Designing a nanobody against ThiS from Corynebacterium bovis

The chemical problem at this site is that it mixes several kinds of surface. A strand offers backbone groups for hydrogen bonding, nonpolar side chains lie between that strand and a helix, and a histidine, an arginine and several glutamates sit close by. A binder has to cover the greasy parts without leaving polar groups buried and unpaired. The target is ThiS, the sulfur carrier of thiamine biosynthesis, from Corynebacterium bovis, and the binder is a nanobody. All structures and shifts in binding here are computed, and none is measured.

Target sequence: MERMMICTDVNGEEHCVEPATTVAELVGGIVDSTRGIAVAVDGRVLPRDRWSETLGDLRPESVDILTVVQGG

Starting nanobody: QVQLQESGGGLVQPGGSLRLSCAASGRTDSLPYMGWFRQAPGKGREFVASINLRDGSTDYTDSVKGRFTISRDNAKNTMYLQMNNLKPEDTATYYCARGTALNDDGSYLLFSHWGQGTQVTVSS

Numbering runs sequentially along each chain, without an antibody scheme. In the starting model, the nanobody's CDR3 lies along the target's strand and helix, and its F111 forms a backbone hydrogen bond with target C16. Framework residues F37, R45, F47 and W114 pack against the target's N-terminal region, while D59 in CDR2 makes a salt bridge with target R3. Every change below is in the nanobody, and each mutant is compared with the parent, meaning the best design up to that point.

1. L110A shortens a CDR3 leucine that packs against target H15, V17 and G29. The mutant is predicted to bind worse, so the parent stays. No reliable pose emerges for it. The leucine bridges the strand and the helix, and a lone methyl group probably cannot fill that space.

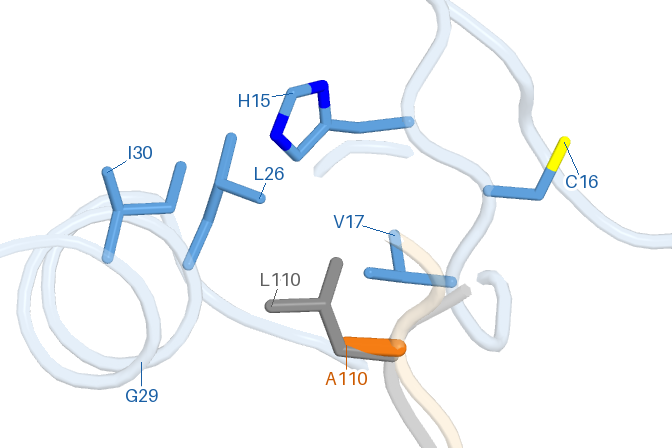
L110A overlaid on the parent's pose near target H15, V17 and G29, with the old side chain gray, the new one orange and target residues blue. Throughout, dashed lines are the polar contacts of just the one model drawn; only those that persist from model to model count as bonds in the text.

2. L109M changes the neighboring CDR3 residue, which only grazes target M5, C16, V17 and E18. This mutant outperforms in silico and becomes the parent. The methionine makes similarly light contact with C16, V17 and E18, so the contacts do not explain the gain. An unbranched, flexible side chain may simply be easier to fit beside the strand.

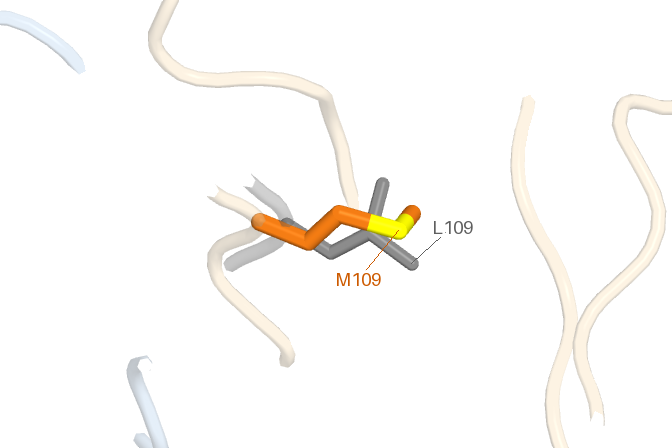
Close-up of L109M, with no target residue near enough to be drawn.

3. S112F puts an aromatic ring in place of a CDR3 serine that rests against target H15. The change is predicted to be very damaging and is dropped. The model gives no trustworthy placement of the nanobody. Phenylalanine can stack with histidine in principle, but in this parent the loop may be unable to present the ring suitably.

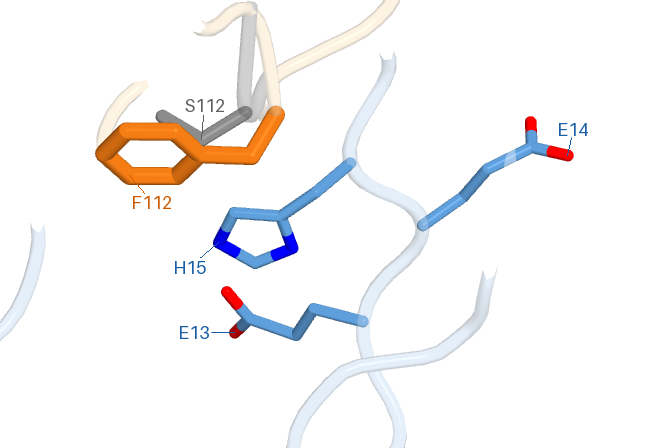
S112F beside target E13, E14 and H15.

4. L110Y returns to the leucine lying on target H15, V17 and G29. The mutant underperforms badly in silico, and L110 stays. Its binding mode is uncertain, so there are no new contacts to read. With both a smaller and a larger residue faring poorly, a reasonable inference is that this spot is sensitive to shape.

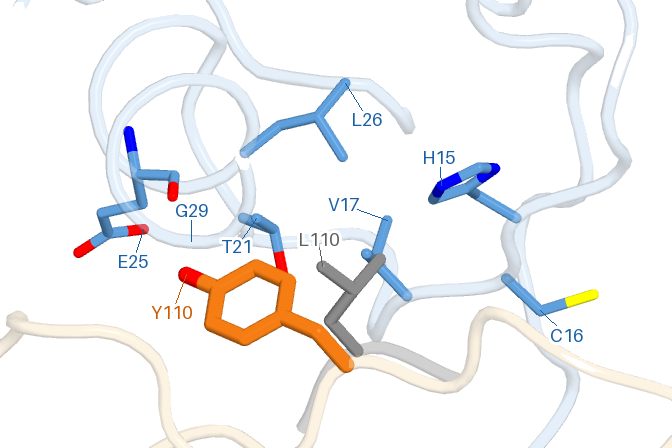
L110Y overlaid on the parent's pose, among target H15, V17, E25, L26 and G29.

5. S107Y enlarges a CDR3 serine that just brushes target E18. Binding is predicted to be much worse, and the serine is kept. The tyrosine also only brushes E18, so it adds bulk without gaining any packing. The contacts do not account for so large a loss, which may arise within the loop itself.

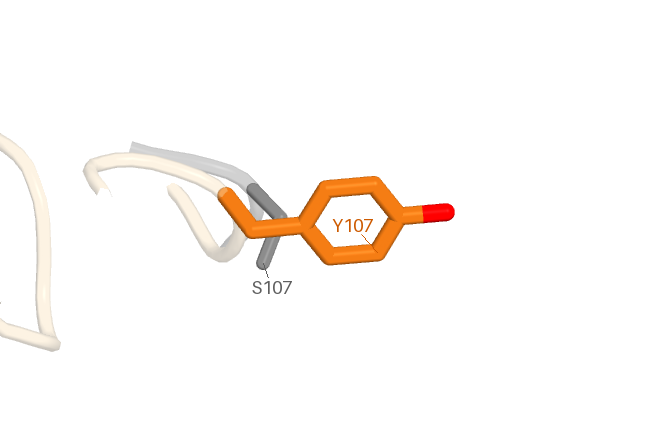
Close-up of S107Y, with no target residue within drawing range.

6. Y108L replaces a CDR3 tyrosine that packs on target A20 and on E25 in the helix. The change is predicted to be highly advantageous, and the parent now carries both L108 and M109. The leucine touches E18, T21 and E25 only lightly, so extra packing is not the obvious cause. Perhaps the smaller side chain lets the loop settle closer to the strand. Consistent with that, M109 in this new parent makes a backbone hydrogen bond to target E18.

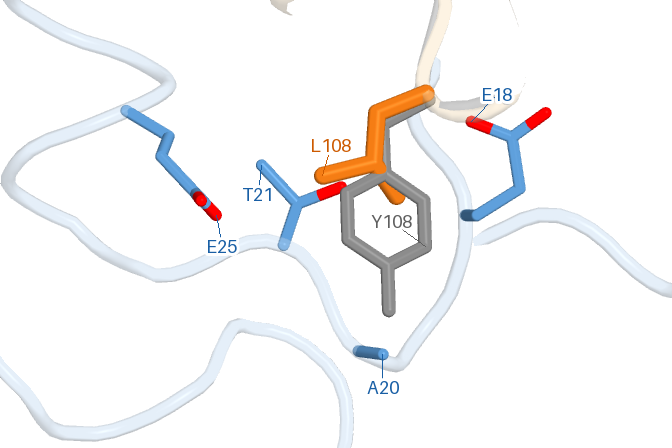
Y108L next to target E18, A20, T21 and E25.

7. L102G, L108N, F111L and S112P alter CDR3 together. In the parent, L102 skims target V17, T21, E25 and G29, L108 skims E18, T21 and E25, F111 pairs its backbone with C16, and S112 lies on H15. The mutant is predicted to bind far worse and is discarded. It has no dependable pose. Glycine adds flexibility, while proline restricts the backbone right beside the pairing with C16. Either could upset the loop, but no single change can be blamed.

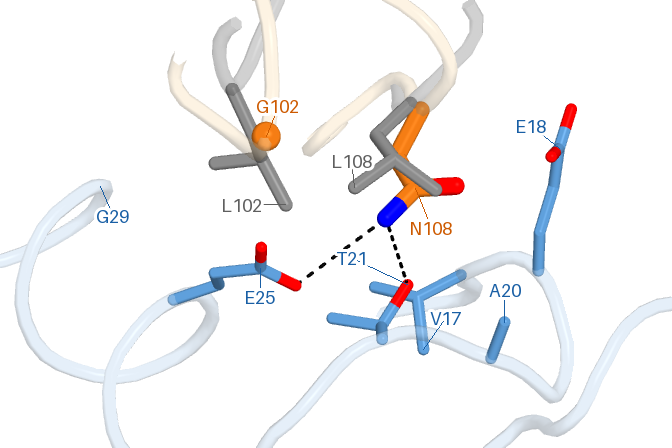
L108N and L102G, with target V17, E18, A20, T21, E25 and G29.

8. D29F in CDR1 and D55N and S57A in CDR2 change residues with no consistent target contact, and S112R changes the serine on target H15. In silico the set underperforms by a wide margin, leaving the parent in place. The complex cannot be modelled with confidence. The arginine is a natural suspect because it puts a long, charged side chain at the interface, although the other changes could matter too.

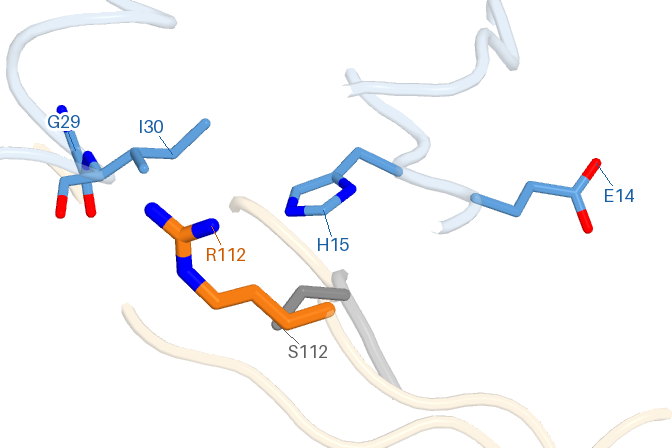
S112R overlaid on the parent's pose, near target E14, H15, G29 and I30.

9. D29F and L31T, at CDR1 positions without lasting target contact, come with M109L and S112E. M109 holds the backbone hydrogen bond to target E18, and S112 sits against H15. The combination is predicted to be strongly damaging and is not kept. The CDR1 residues still make no steady contact, and E112 packs on H15 and gains a hydrogen bond to it. However, L109 only grazes C16, V17 and E18, without the backbone bond, and the nanobody's W114 stops packing on target E14. Those losses, or the added negative charge near E14, may outweigh the new bond.

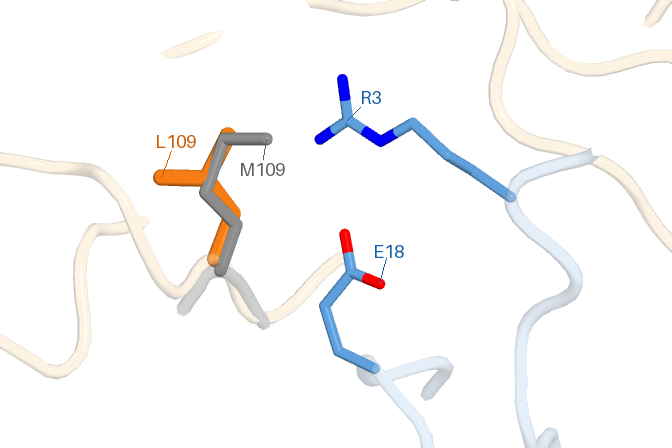
M109L with target R3 and E18.

10. L102N, S107Q, F111Y and S112N all fall in CDR3. L102 lightly touches target V17 and the helix, S107 lightly touches E18, F111 bonds to the C16 backbone, and S112 packs on H15. The prediction is for much worse binding, so none is carried forward. No convincing pose is found. Each new side chain brings an amide or hydroxyl group, and burying these without partners would be costly, though that is only a guess here.

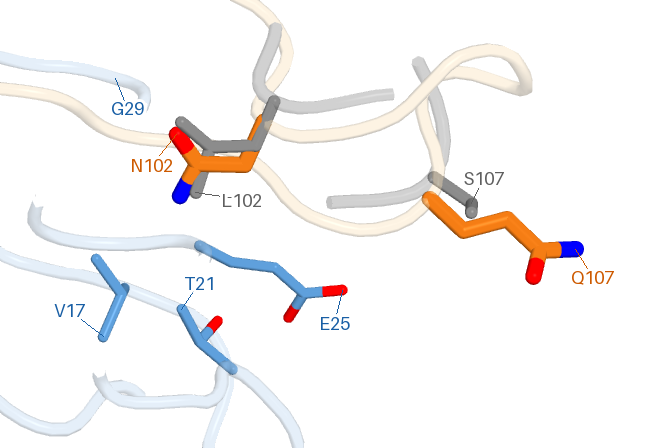
L102N and S107Q, with target V17, T21, E25 and G29.

11. D59S replaces the CDR2 aspartate that forms the salt bridge with target R3. It is joined by L102I, S107T and L108Y, at positions in light contact with the target's V17 to G29 stretch. This mutant falls far short of the parent in silico and is set aside. It docks differently: S59 bonds to the backbone of target Q70, T107 pairs with the V69 backbone, I102 packs on L66, and Y108 lies on A38, V45, L66 and V68. Losing the salt bridge and restoring the tyrosine may both disfavor the original pose. The new contacts belong to another arrangement and say little about the original site.

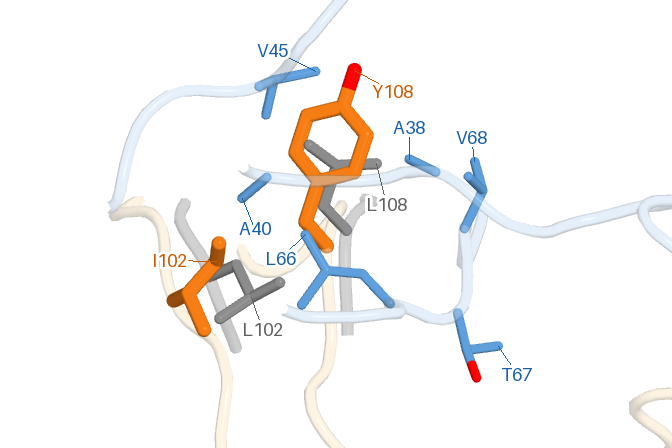
L108Y and L102I with the two nanobodies superimposed, near target A38, V45, L66 and V68.

12. N52S and T100I are combined with L108Y and M109L. N52 in CDR2 has no stable target contact, and T100 in CDR3 grazes target G29. L108 lies lightly against E18, T21 and E25, and M109 bonds to E18. The mutant is predicted to bind much worse, and the parent stands. Its position on the target is unresolved. Both earlier gains are undone here, which is a plausible cause, but the effects of N52S and T100I cannot be separated out.

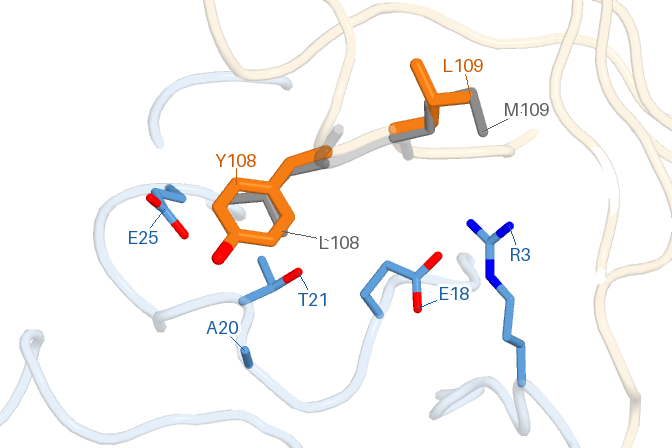
L108Y and M109L, with target R3, E18, A20, T21 and E25.

13. S107T adds a methyl group to the serine at the edge of target E18. The mutant underperforms in silico, so S107 remains. Threonine keeps the same faint contact, which leaves the loss unexplained. Since tyrosine also fared poorly here, the loop may prefer a small, unbranched residue at this position.

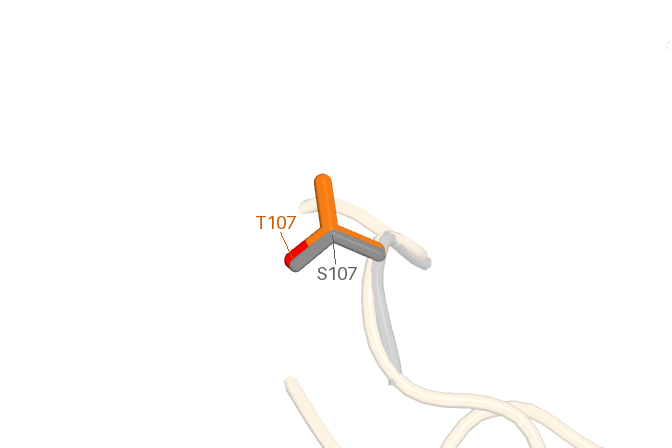
Close-up of S107T, with no target residue close enough to appear.

14. T100S, L102I, F111V and S112T again change CDR3. T100 and L102 sit lightly against the target helix, F111 pairs with C16, and S112 contacts H15. Together they are predicted to be severely damaging and are dropped. The model settles on no clear pose. Three of the new residues branch at the beta carbon, which could alter the loop's shape, and valine also removes the ring at 111. The individual effects are unknown.

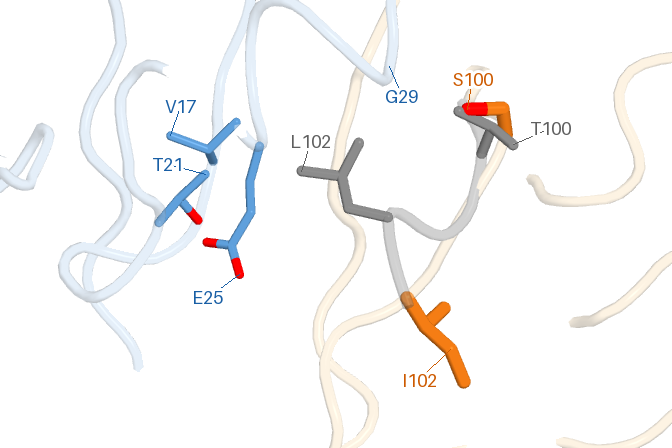
L102I and T100S overlaid on the parent's pose, near target V17, T21, E25 and G29.

15. L110H puts an imidazole ring where leucine packs on target H15, V17 and G29. Far worse binding is predicted, and the parent keeps its leucine. There is no reliable pose to inspect. A partly buried histidine needs a well-placed hydrogen bond partner, and in this setting it may not reach one.

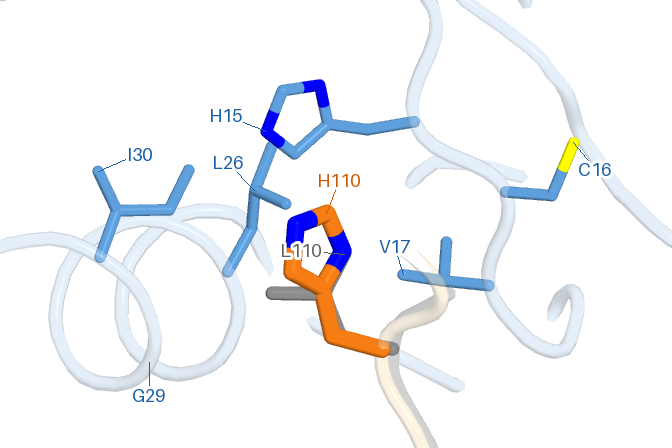
L110H overlaid on the parent's pose, among target H15, V17, L26, G29 and I30.

16. D55T and S57A, at CDR2 positions with no regular target contact, accompany L110H and S112F. L110 covers target H15, V17 and G29, and S112 lies against H15. The mutant outperforms the parent in silico, and all four changes are kept. H110 now hydrogen bonds to H15 and packs on H15, V17 and L26, while F112 also packs on H15. T55 and A57 still make no steady contact. The framework contacts shift too: F37 gains packing on target C7 and C16, and E46 loses its contact with target E2. R45 gives up a backbone bond with M5 and a salt bridge with E14, and packs on E14 instead. L110H alone was predicted to be very damaging in this same parent, as was S112F in an earlier one. The two rings may support each other around H15, but the pair was never tested without the CDR2 changes, so the credit belongs to the whole set.

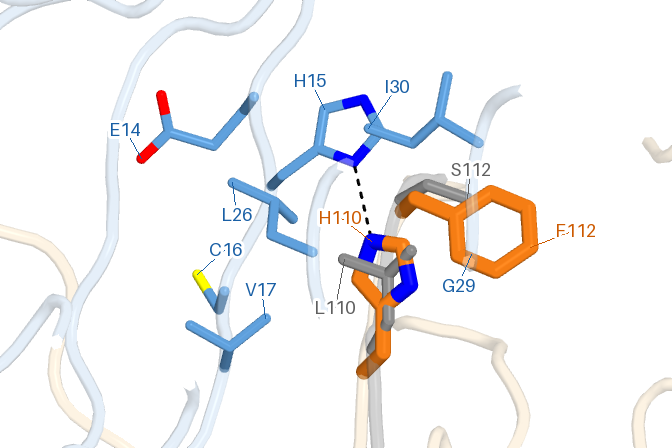
L110H and S112F, with target E14, H15, V17, L26 and G29.

That last mutant is the best design overall. It carries D55T, S57A, Y108L, L109M, L110H and S112F, has a confidently modelled interface, and is predicted to bind far better than the starting nanobody.

Final sequence: QVQLQESGGGLVQPGGSLRLSCAASGRTDSLPYMGWFRQAPGKGREFVASINLRTGATDYTDSVKGRFTISRDNAKNTMYLQMNNLKPEDTATYYCARGTALNDDGSLMHFFHWGQGTQVTVSS

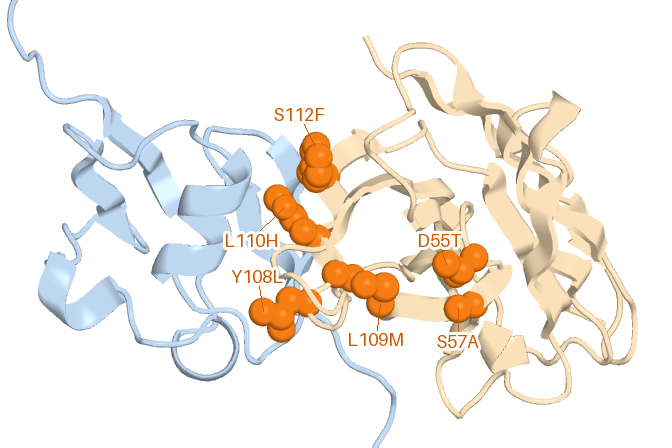
The whole final complex, with the target pale blue, the nanobody pale orange and the side chains that differ from the start as orange spheres.

The predictions favor a binder that follows the target's E14 to E18 stretch and satisfies its backbone. Nanobody M109 bonds to E18, F111 to C16 and W114 to E14, and their nonpolar side chains also pack against the target. Framework F37 and F47 help cover target M5, R45 lies on C7 and E14, and target R3 is held by an acidic residue at 59 and a hydrogen bond from T61. Within CDR3, the models prefer a small serine at 107, leucine over tyrosine at 108, and methionine over leucine at 109. Around target H15, they accept L110 with S112, and favor H110 with F112 when T55 and A57 are also present. They argue against enlarging 107, putting alanine or tyrosine at 110, or introducing either ring of the H110 and F112 pair alone.